The target is the SCAN box domain-containing protein of Araneus ventricosus.

Target sequence: MLHLIQKYYPKVGDISLYLTLVERQAKRAKVPEELWVSYLVCLLPNNMVQLIAREPDELIKDYEQIKLILLKRYKFSAKMFRQMFIKHLKNADGTWNDFVYELRIYFQEWIKGLEVANYEQLCDLIITDQMKRRVPTEVKEHFIDE

Starting minibinder sequence: SFEELLEEARPNVEIAYRVAKRQGLSVDEAIEMFVPILARVFVERYGLEDPAELGELGKRLKELFVEYDRELARRYDQ

Modelled complex:
Amino acid sequence: MLHLIQKYYPKVGDISLYLTLVERQAKRAKVPEELWVSYLVCLLPNNMVQLIAREPDELIKDYEQIKLILLKRYKFSAKMFRQMFIKHLKNADGTWNDFVYELRIYFQEWIKGLEVANYEQLCDLIITDQMKRRVPTEVKEHFIDE
Amino acid sequence: SFEELLEEARPNVEIAYRVAKRQGLSVDEAIEMFVPILARVFVERYGLEDPAELGELGKRLKELFVEYDRELARRYDQ
Repeated sequence: MLHLIQKYYPKVGDISLYLTLVERQAKRAKVPEELWVSYLVCLLPNNMVQLIAREPDELIKDYEQIKLILLKRYKFSAKMFRQMFIKHLKNADGTWNDFVYELRIYFQEWIKGLEVANYEQLCDLIITDQMKRRVPTEVKEHFIDE
Repeated sequence: SFEELLEEARPNVEIAYRVAKRQGLSVDEAIEMFVPILARVFVERYGLEDPAELGELGKRLKELFVEYDRELARRYDQ
């Protein structure tokens, strides 16, 4: 069981699946729910543990709050910055330098939120994202819901 | 190196024990529950195959829990 969890090392876009596997394993191992955060922390890679370490002790004892933090960091926040990057329009009273600077920040936060570590991962992200843009709206709605 | 792996585990141990302690576990109870899990994760993540290293890993992980428990006791006494 721990072997499967290690095989599904949490990557950007896969955090929901990873947490589902951890929850299933915690139930199978009969870990009390009040100790699920401890259980999860034993399994997580260091960079995710560091994110949790910034939180007050009152919050880290609550598994649902920790789950929301991880989902927000690795799934929701990147999506928000992606939309900001794609839809950003130049202000009529702003400069092109301001516009490019703002685009750069949105792009960088999108990439950071996805934990992209190298050129190959970035290429895969951009290619996949472009493919998703070309899917017809009716199919796109089903793909996004699924 | 083995020592580098143990330092990577320190935040995992510290946070896991902080939560367990707030839920009423003693350091000995936390060791019994979580050291085997941590050791298994390290074996699988880093490919430790030497039985002597496995025994030492378990011993050193227990020491991290005890060390941190003593640190927490010092903080609360001040």

All structures and binding outcomes described here are computed predictions, not measurements.

The first mutant carries R18E/R45H, and the predicted verdict is strongly destabilizing for binding. In the starting design, binder Arg18 on helix 1 forms a salt bridge with target Asp57, and binder Arg45 on helix 2 hydrogen-bonds to the backbone of target Leu43. The mutant cannot be placed reliably on the target. Glutamate would face a like charge and histidine may fall short of the backbone, but the two effects cannot be separated. The starting design remains the incumbent.

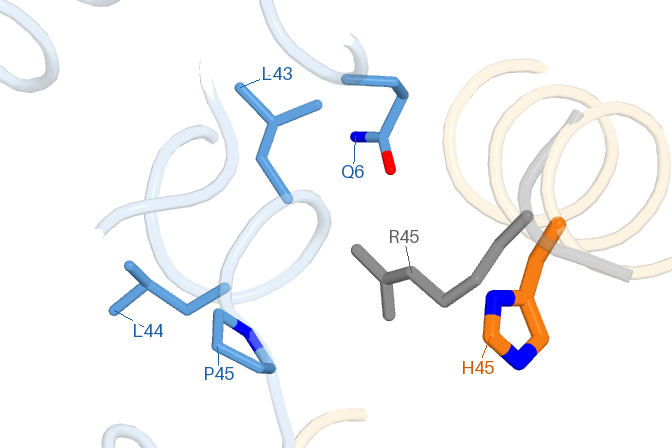
R45H overlaid on the incumbent's pose near target Gln6, Leu43, Leu44 and Pro45, with the old side chain gray, the new one orange and target residues blue. The close-ups each come from a single predicted structure, whose polar contacts are dashed; the discussion ignores those that don't recur across predictions.

If the binder takes on E8D/V41I, its engagement with the target is predicted to be severely impaired. In the incumbent, binder Glu8 shares a backbone hydrogen bond with target Asn46, and binder Val41 rests against target Gln6 and Leu43. Both substitutions are conservative, yet no dependable binding geometry emerges, and the old contacts do not explain why.

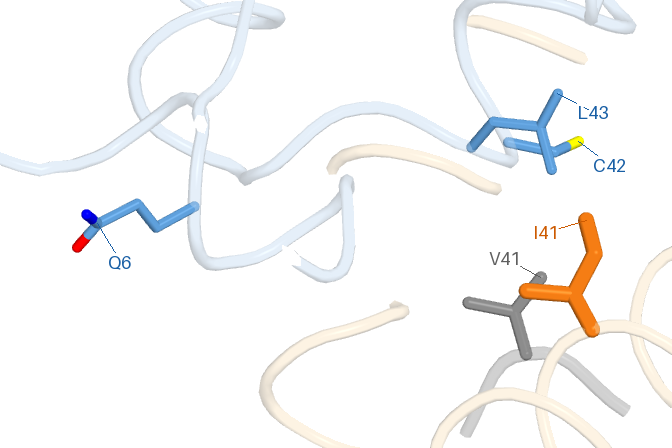
The binder's V41I substitution beside target Gln6, Cys42 and Leu43.

A16I/Q23A appears beneficial to predicted binding. On helix 1, binder Ala16 touches only target Ser38, whereas isoleucine keeps that contact and extends to target Val41 and Cys42. Binder Ala23 still meets target Glu34 and Leu35, as glutamine did. The added nonpolar contact plausibly outweighs some hydrogen bonding lost nearby, although neither substitution is tested alone. This mutant becomes the incumbent.

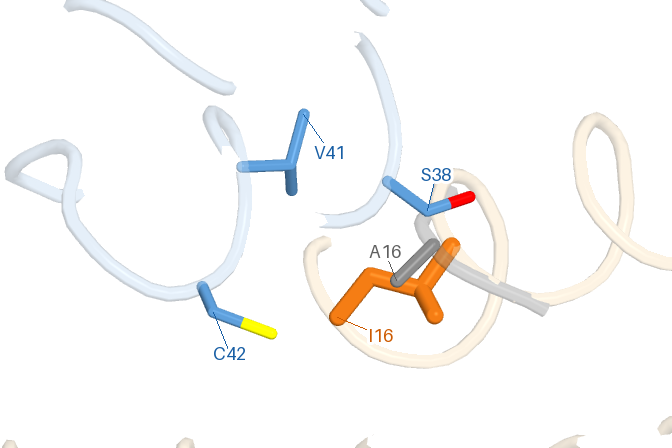
A16I with target Ser38, Val41 and Cys42.

F34Y is a large predicted loss for binding. Binder Phe34, on helix 2, lies against target Leu35, Ser38 and Cys42, and with tyrosine there the complex has no trustworthy arrangement. The only addition is a hydroxyl group, which suggests that the site lacks either the room or a hydrogen-bonding partner for it. Phenylalanine stays.

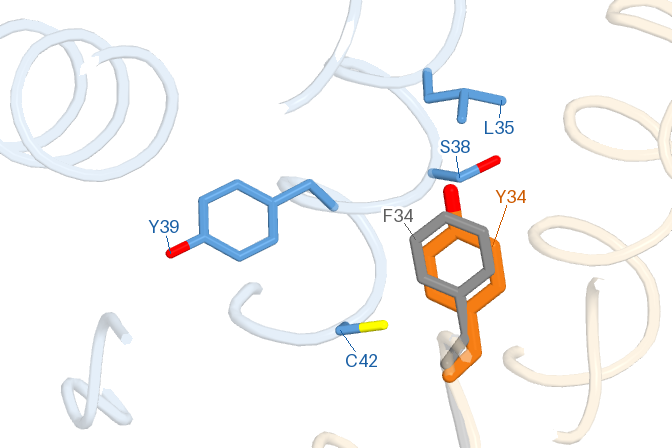
F34Y among target Leu35, Ser38, Tyr39 and Cys42.

For I15Y, the computed verdict is strongly destabilizing for binding. Binder Ile15 projects from helix 1 into a hydrophobic patch formed by target Val41, Val49, Ile52, Ala53 and Ile60. The mutant's position on the target is uncertain, but a long aromatic side chain with a polar tip probably fits poorly where a compact aliphatic one sits. The incumbent stands.

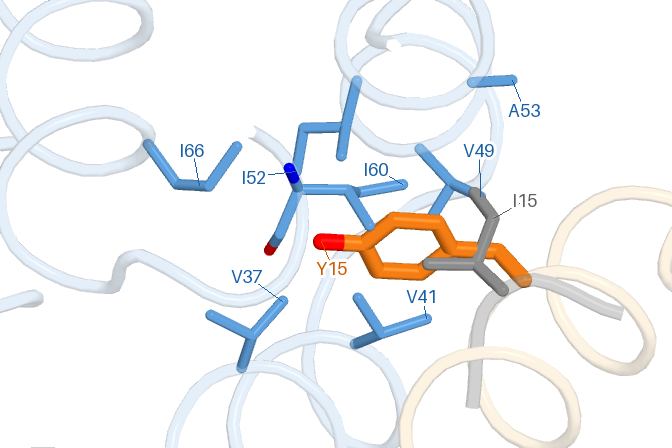
I15Y superimposed on the incumbent's pose, with target Val41, Val49, Ile52, Ala53 and Ile60.

With Y17M, the binder's engagement with the target is expected to be enhanced. Neither tyrosine nor methionine at this helix 1 position makes lasting contact with the target, so direct contacts do not explain the gain. Elsewhere, binder Tyr76 on helix 3 gains a hydrogen bond to target Asp57 and binder Val19 meets target Ser38, while binder Glu8 loses its backbone hydrogen bond with target Asn46. A small adjustment of the binder's own helices may be responsible. The mutant is the new incumbent.

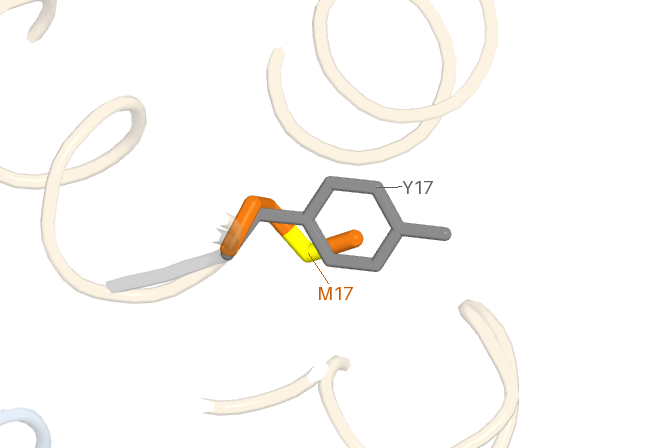
Y17M, with no target residue near enough to be drawn.

I16F/R18I appears highly detrimental to modelled binding. In the incumbent, binder Ile16 fits against target Ser38, Val41 and Cys42, while binder Arg18 pairs with target Asp57 and hydrogen-bonds to the backbone of target Ala53 and Glu55. No convincing complex is found for the mutant. An isoleucine side chain cannot supply those polar bonds, and phenylalanine may crowd its site; either could account for the result.

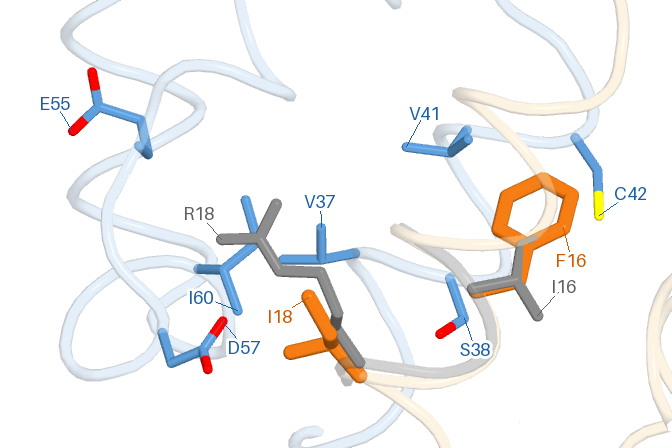
I16F/R18I laid onto the incumbent's pose near target Ser38, Val41, Cys42, Glu55 and Asp57.

I15D/I16V is a large computed loss for binding. The mutant has no well-defined placement, so any explanation rests on the incumbent's contacts. Aspartate at binder position 15 would press a charge into the target's hydrophobic patch, at a high cost in lost hydration. That seems a likelier cause than shortening binder Ile16 beside target Val41 and Cys42, though this pair does not settle the matter.

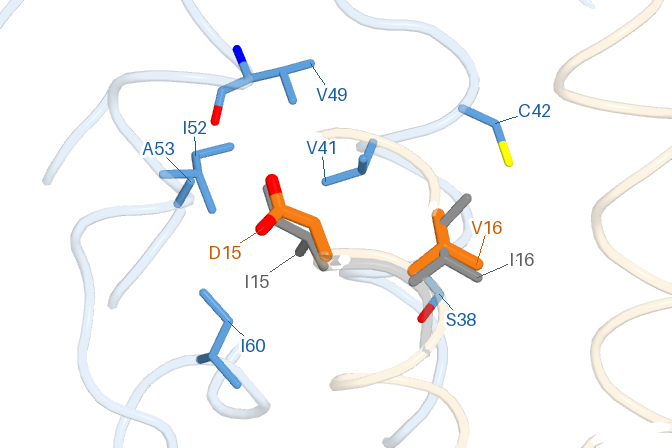
I15D/I16V overlaid on the incumbent's pose, with target Ser38, Val41, Cys42, Val49, Ile52 and Ile60.

The predicted verdict on I15A/V19I is strongly destabilizing for binding. Binder Ala15 retains only target Val41 from the patch that isoleucine covers. Binder Ile19 touches target Val37, Ser38, Ile60 and Lys61, just as valine does. Some hydrogen bonding from binder Ile16 and Arg45 also disappears. The contacts point to the vacated patch as the main cost, without clearing V19I, and neither substitution is kept.

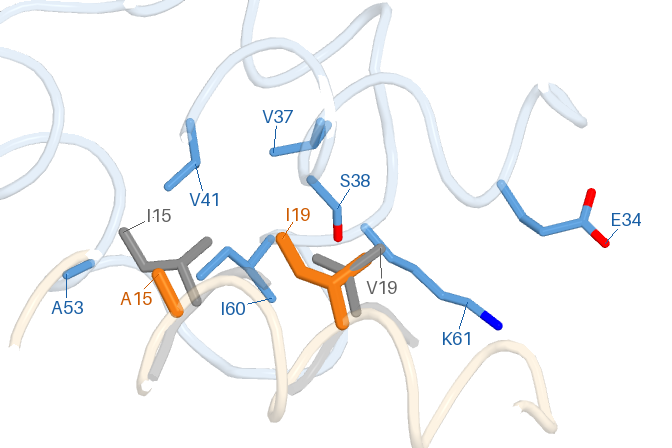
I15A/V19I with target Val37, Ser38, Val41, Ala53, Ile60 and Lys61.

If the binder takes on V19L/F34G, its engagement is expected to be greatly impaired. The incumbent's Val19 sits among target Val37, Ser38, Ile60 and Lys61, and its Phe34 covers target Leu35, Ser38, Tyr39 and Cys42. The mutant settles into no reliable orientation. Glycine removes the ring and may loosen helix 2, while leucine changes the shape presented by helix 1, so both could contribute.

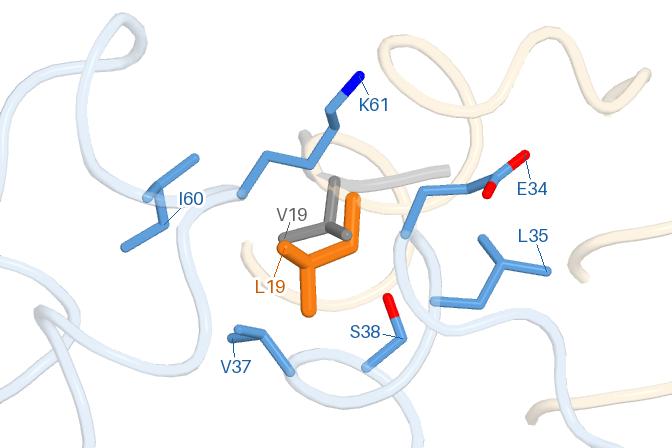
V19L superimposed on the incumbent's pose near target Val37, Ser38, Ile60 and Lys61.

N12R/M33K appears beneficial to computed binding. On helix 1, binder Asn12 hydrogen-bonds to the backbone of target Val41. Arginine keeps that bond and adds others to target Asn46 and the backbone of target Leu44, while still touching target Val49. On helix 2, binder Lys33 leans on target Leu35 as methionine did. Arginine's reach and hydrogen-bond donors suit exposed backbone carbonyls, but the gain cannot be assigned to either substitution alone. Both pass into the new incumbent.

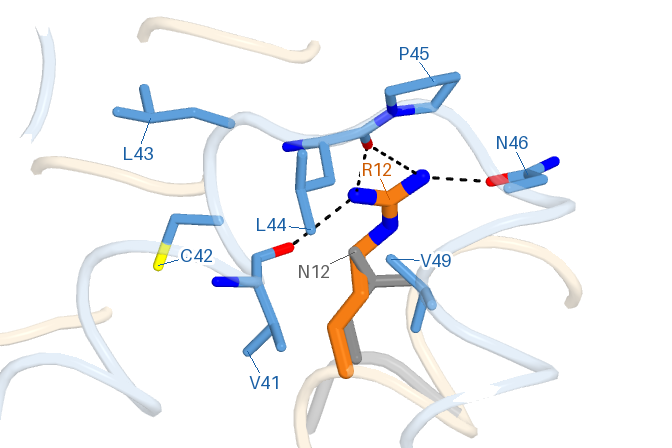
N12R with target Val41, Leu44, Asn46 and Val49.

R12V/I37Y is predicted to be roughly binding-neutral. Binder Val12 gives up arginine's hydrogen bonds and lies against target Val41, Cys42 and Val49. On helix 2, binder Tyr37 keeps isoleucine's contacts with target Tyr39 and Cys42 and also reaches target Leu2. New packing may offset the lost polar bonds, but with no clear advantage the incumbent is retained.

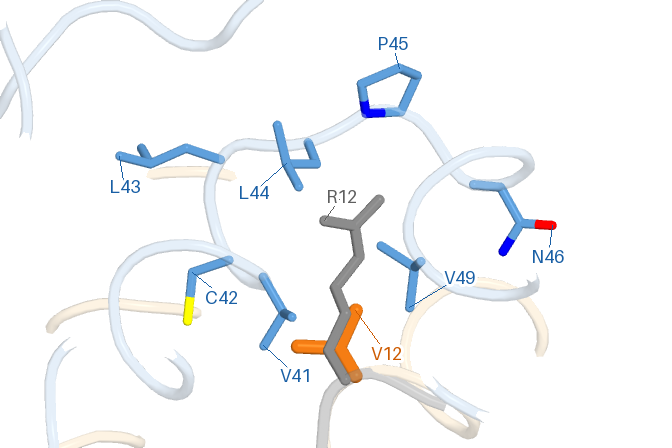
R12V with target Val41, Cys42, Leu44, Asn46 and Val49.

For R12I/I16V, the modelled verdict is about neutral for binding. Binder Ile12 trades hydrogen bonds for nonpolar contact with target Val41, Cys42 and Val49, while binder Val16 keeps target Ser38 but no longer reaches target Val41. Tolerance of valine here supports the inference that aspartate was the main liability in I15D/I16V. The incumbent is unchanged.

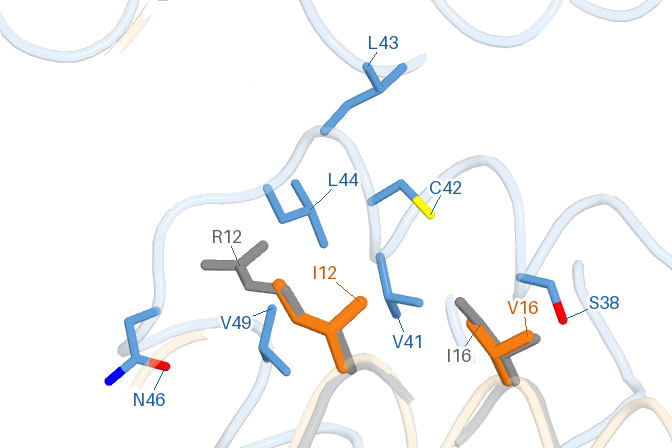
R12I/I16V beside target Ser38, Val41, Cys42 and Val49.

If the binder takes on R12M, its engagement is predicted to be essentially preserved. Binder Met12 touches only target Val49 and makes none of arginine's hydrogen bonds. As a lone substitution, it indicates that those bonds are dispensable and cautions against crediting them for the gain from N12R/M33K. The incumbent keeps arginine.

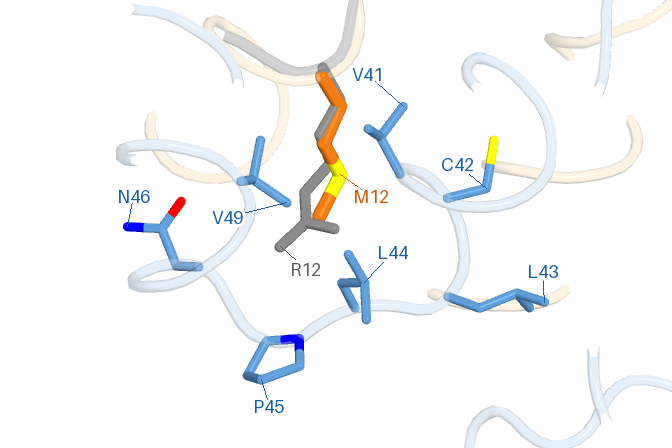
R12M near target Val41, Leu44, Asn46 and Val49.

I15L appears detrimental to predicted binding. Binder Leu15 still meets target Val41, Ile52, Ala53 and Ile60 but loses target Val49, as does binder Pro11. Leucine matches isoleucine in size and differs in branching, so the patch seems to recognize shape as well as hydrophobicity. The penalty is milder than in the earlier mutants involving this position, but isoleucine stays.

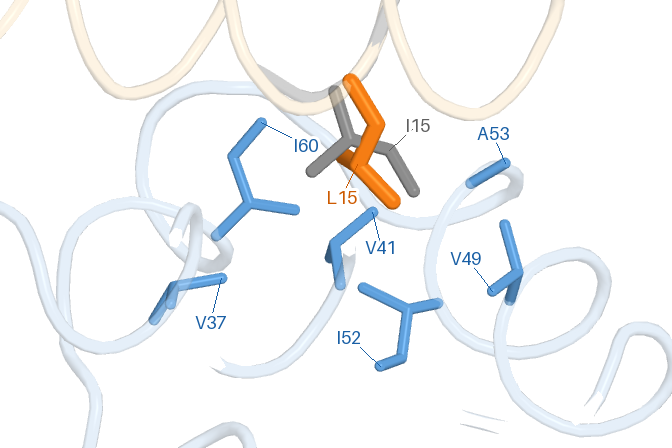
I15L among target Val41, Val49, Ile52, Ala53 and Ile60.

E8N is close to binding-neutral in the prediction. Binder Glu8, on helix 1, both touches and hydrogen-bonds to target Asn46; asparagine keeps the contact without the bond. That bond probably contributes little, as is common where water can compete for the same groups. The substitution is not adopted.

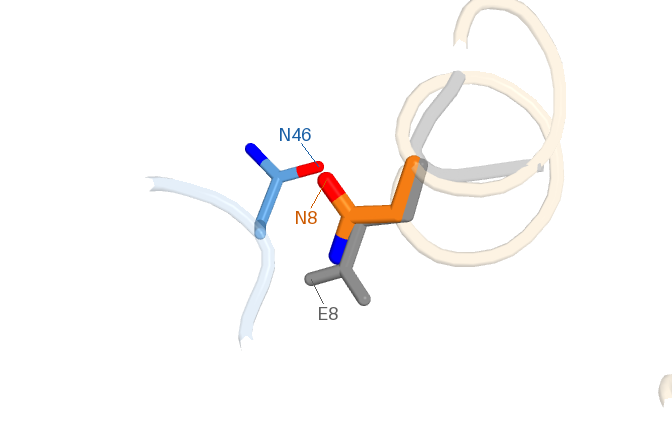
E8N beside target Asn46.

The computed verdict on R12L/I37A is strongly destabilizing for binding. Binder Leu12 loses arginine's hydrogen bonds but rests on target Val41 and Val49, much like the tolerated valine and isoleucine. Binder Ala37 loses target Tyr39 and Cys42 and only grazes target Leu2. The missing bulk at position 37 is therefore the likelier cause, although I37A is not tested alone. The incumbent stands.

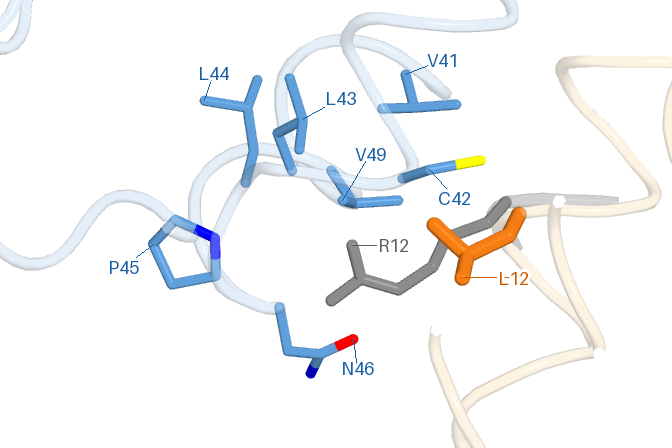
R12L with target Val41, Leu44, Asn46 and Val49.

The best design overall carries N12R/A16I/Y17M/Q23A/M33K. It is predicted to bind far better than the starting design, with a confidently modelled interface.

Final sequence: SFEELLEEARPRVEIIMRVAKRAGLSVDEAIEKFVPILARVFVERYGLEDPAELGELGKRLKELFVEYDRELARRYDQ

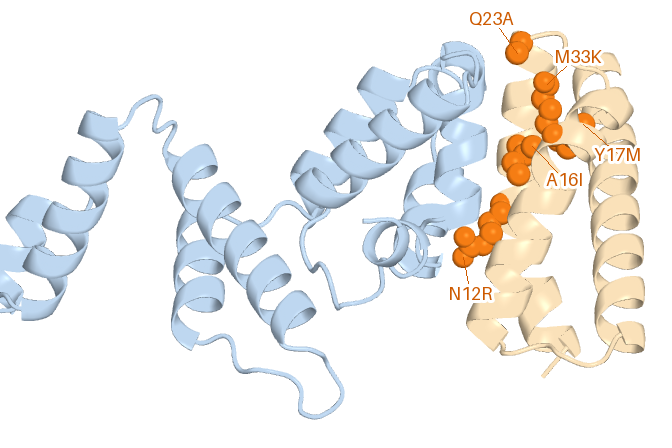
The whole final complex, with the target pale blue, the binder pale orange and the side chains that differ from the start as orange spheres.

The predictions favor a binder that offers this target closely fitted nonpolar side chains from helices 1 and 2. Binder position 15 is best served by isoleucine, set against target Val41, Val49, Ile52, Ala53 and Ile60. Beside it, position 16 suits isoleucine or apparently valine, and Val19 continues the surface toward target Val37. On helix 2, the predictions favor phenylalanine at position 34 and a bulky residue at position 37, facing target Tyr39 and Cys42. Met17 helps without steady contact of its own, while Ala23 and Lys33 are supported only as members of pairs.

Among polar contacts, binder Arg18 opposite target Asp57 seems worth keeping, though it is only ever replaced alongside another residue. Binder position 12 accepts arginine or several nonpolar side chains, and position 8 tolerates asparagine. The predictions disfavor tyrosine or even leucine at position 15 and tyrosine at position 34. With the lesser certainty of paired substitutions, they also argue against a charge at position 15, an aromatic ring at position 16, very small residues at positions 15, 34 and 37, and the combination E8D/V41I.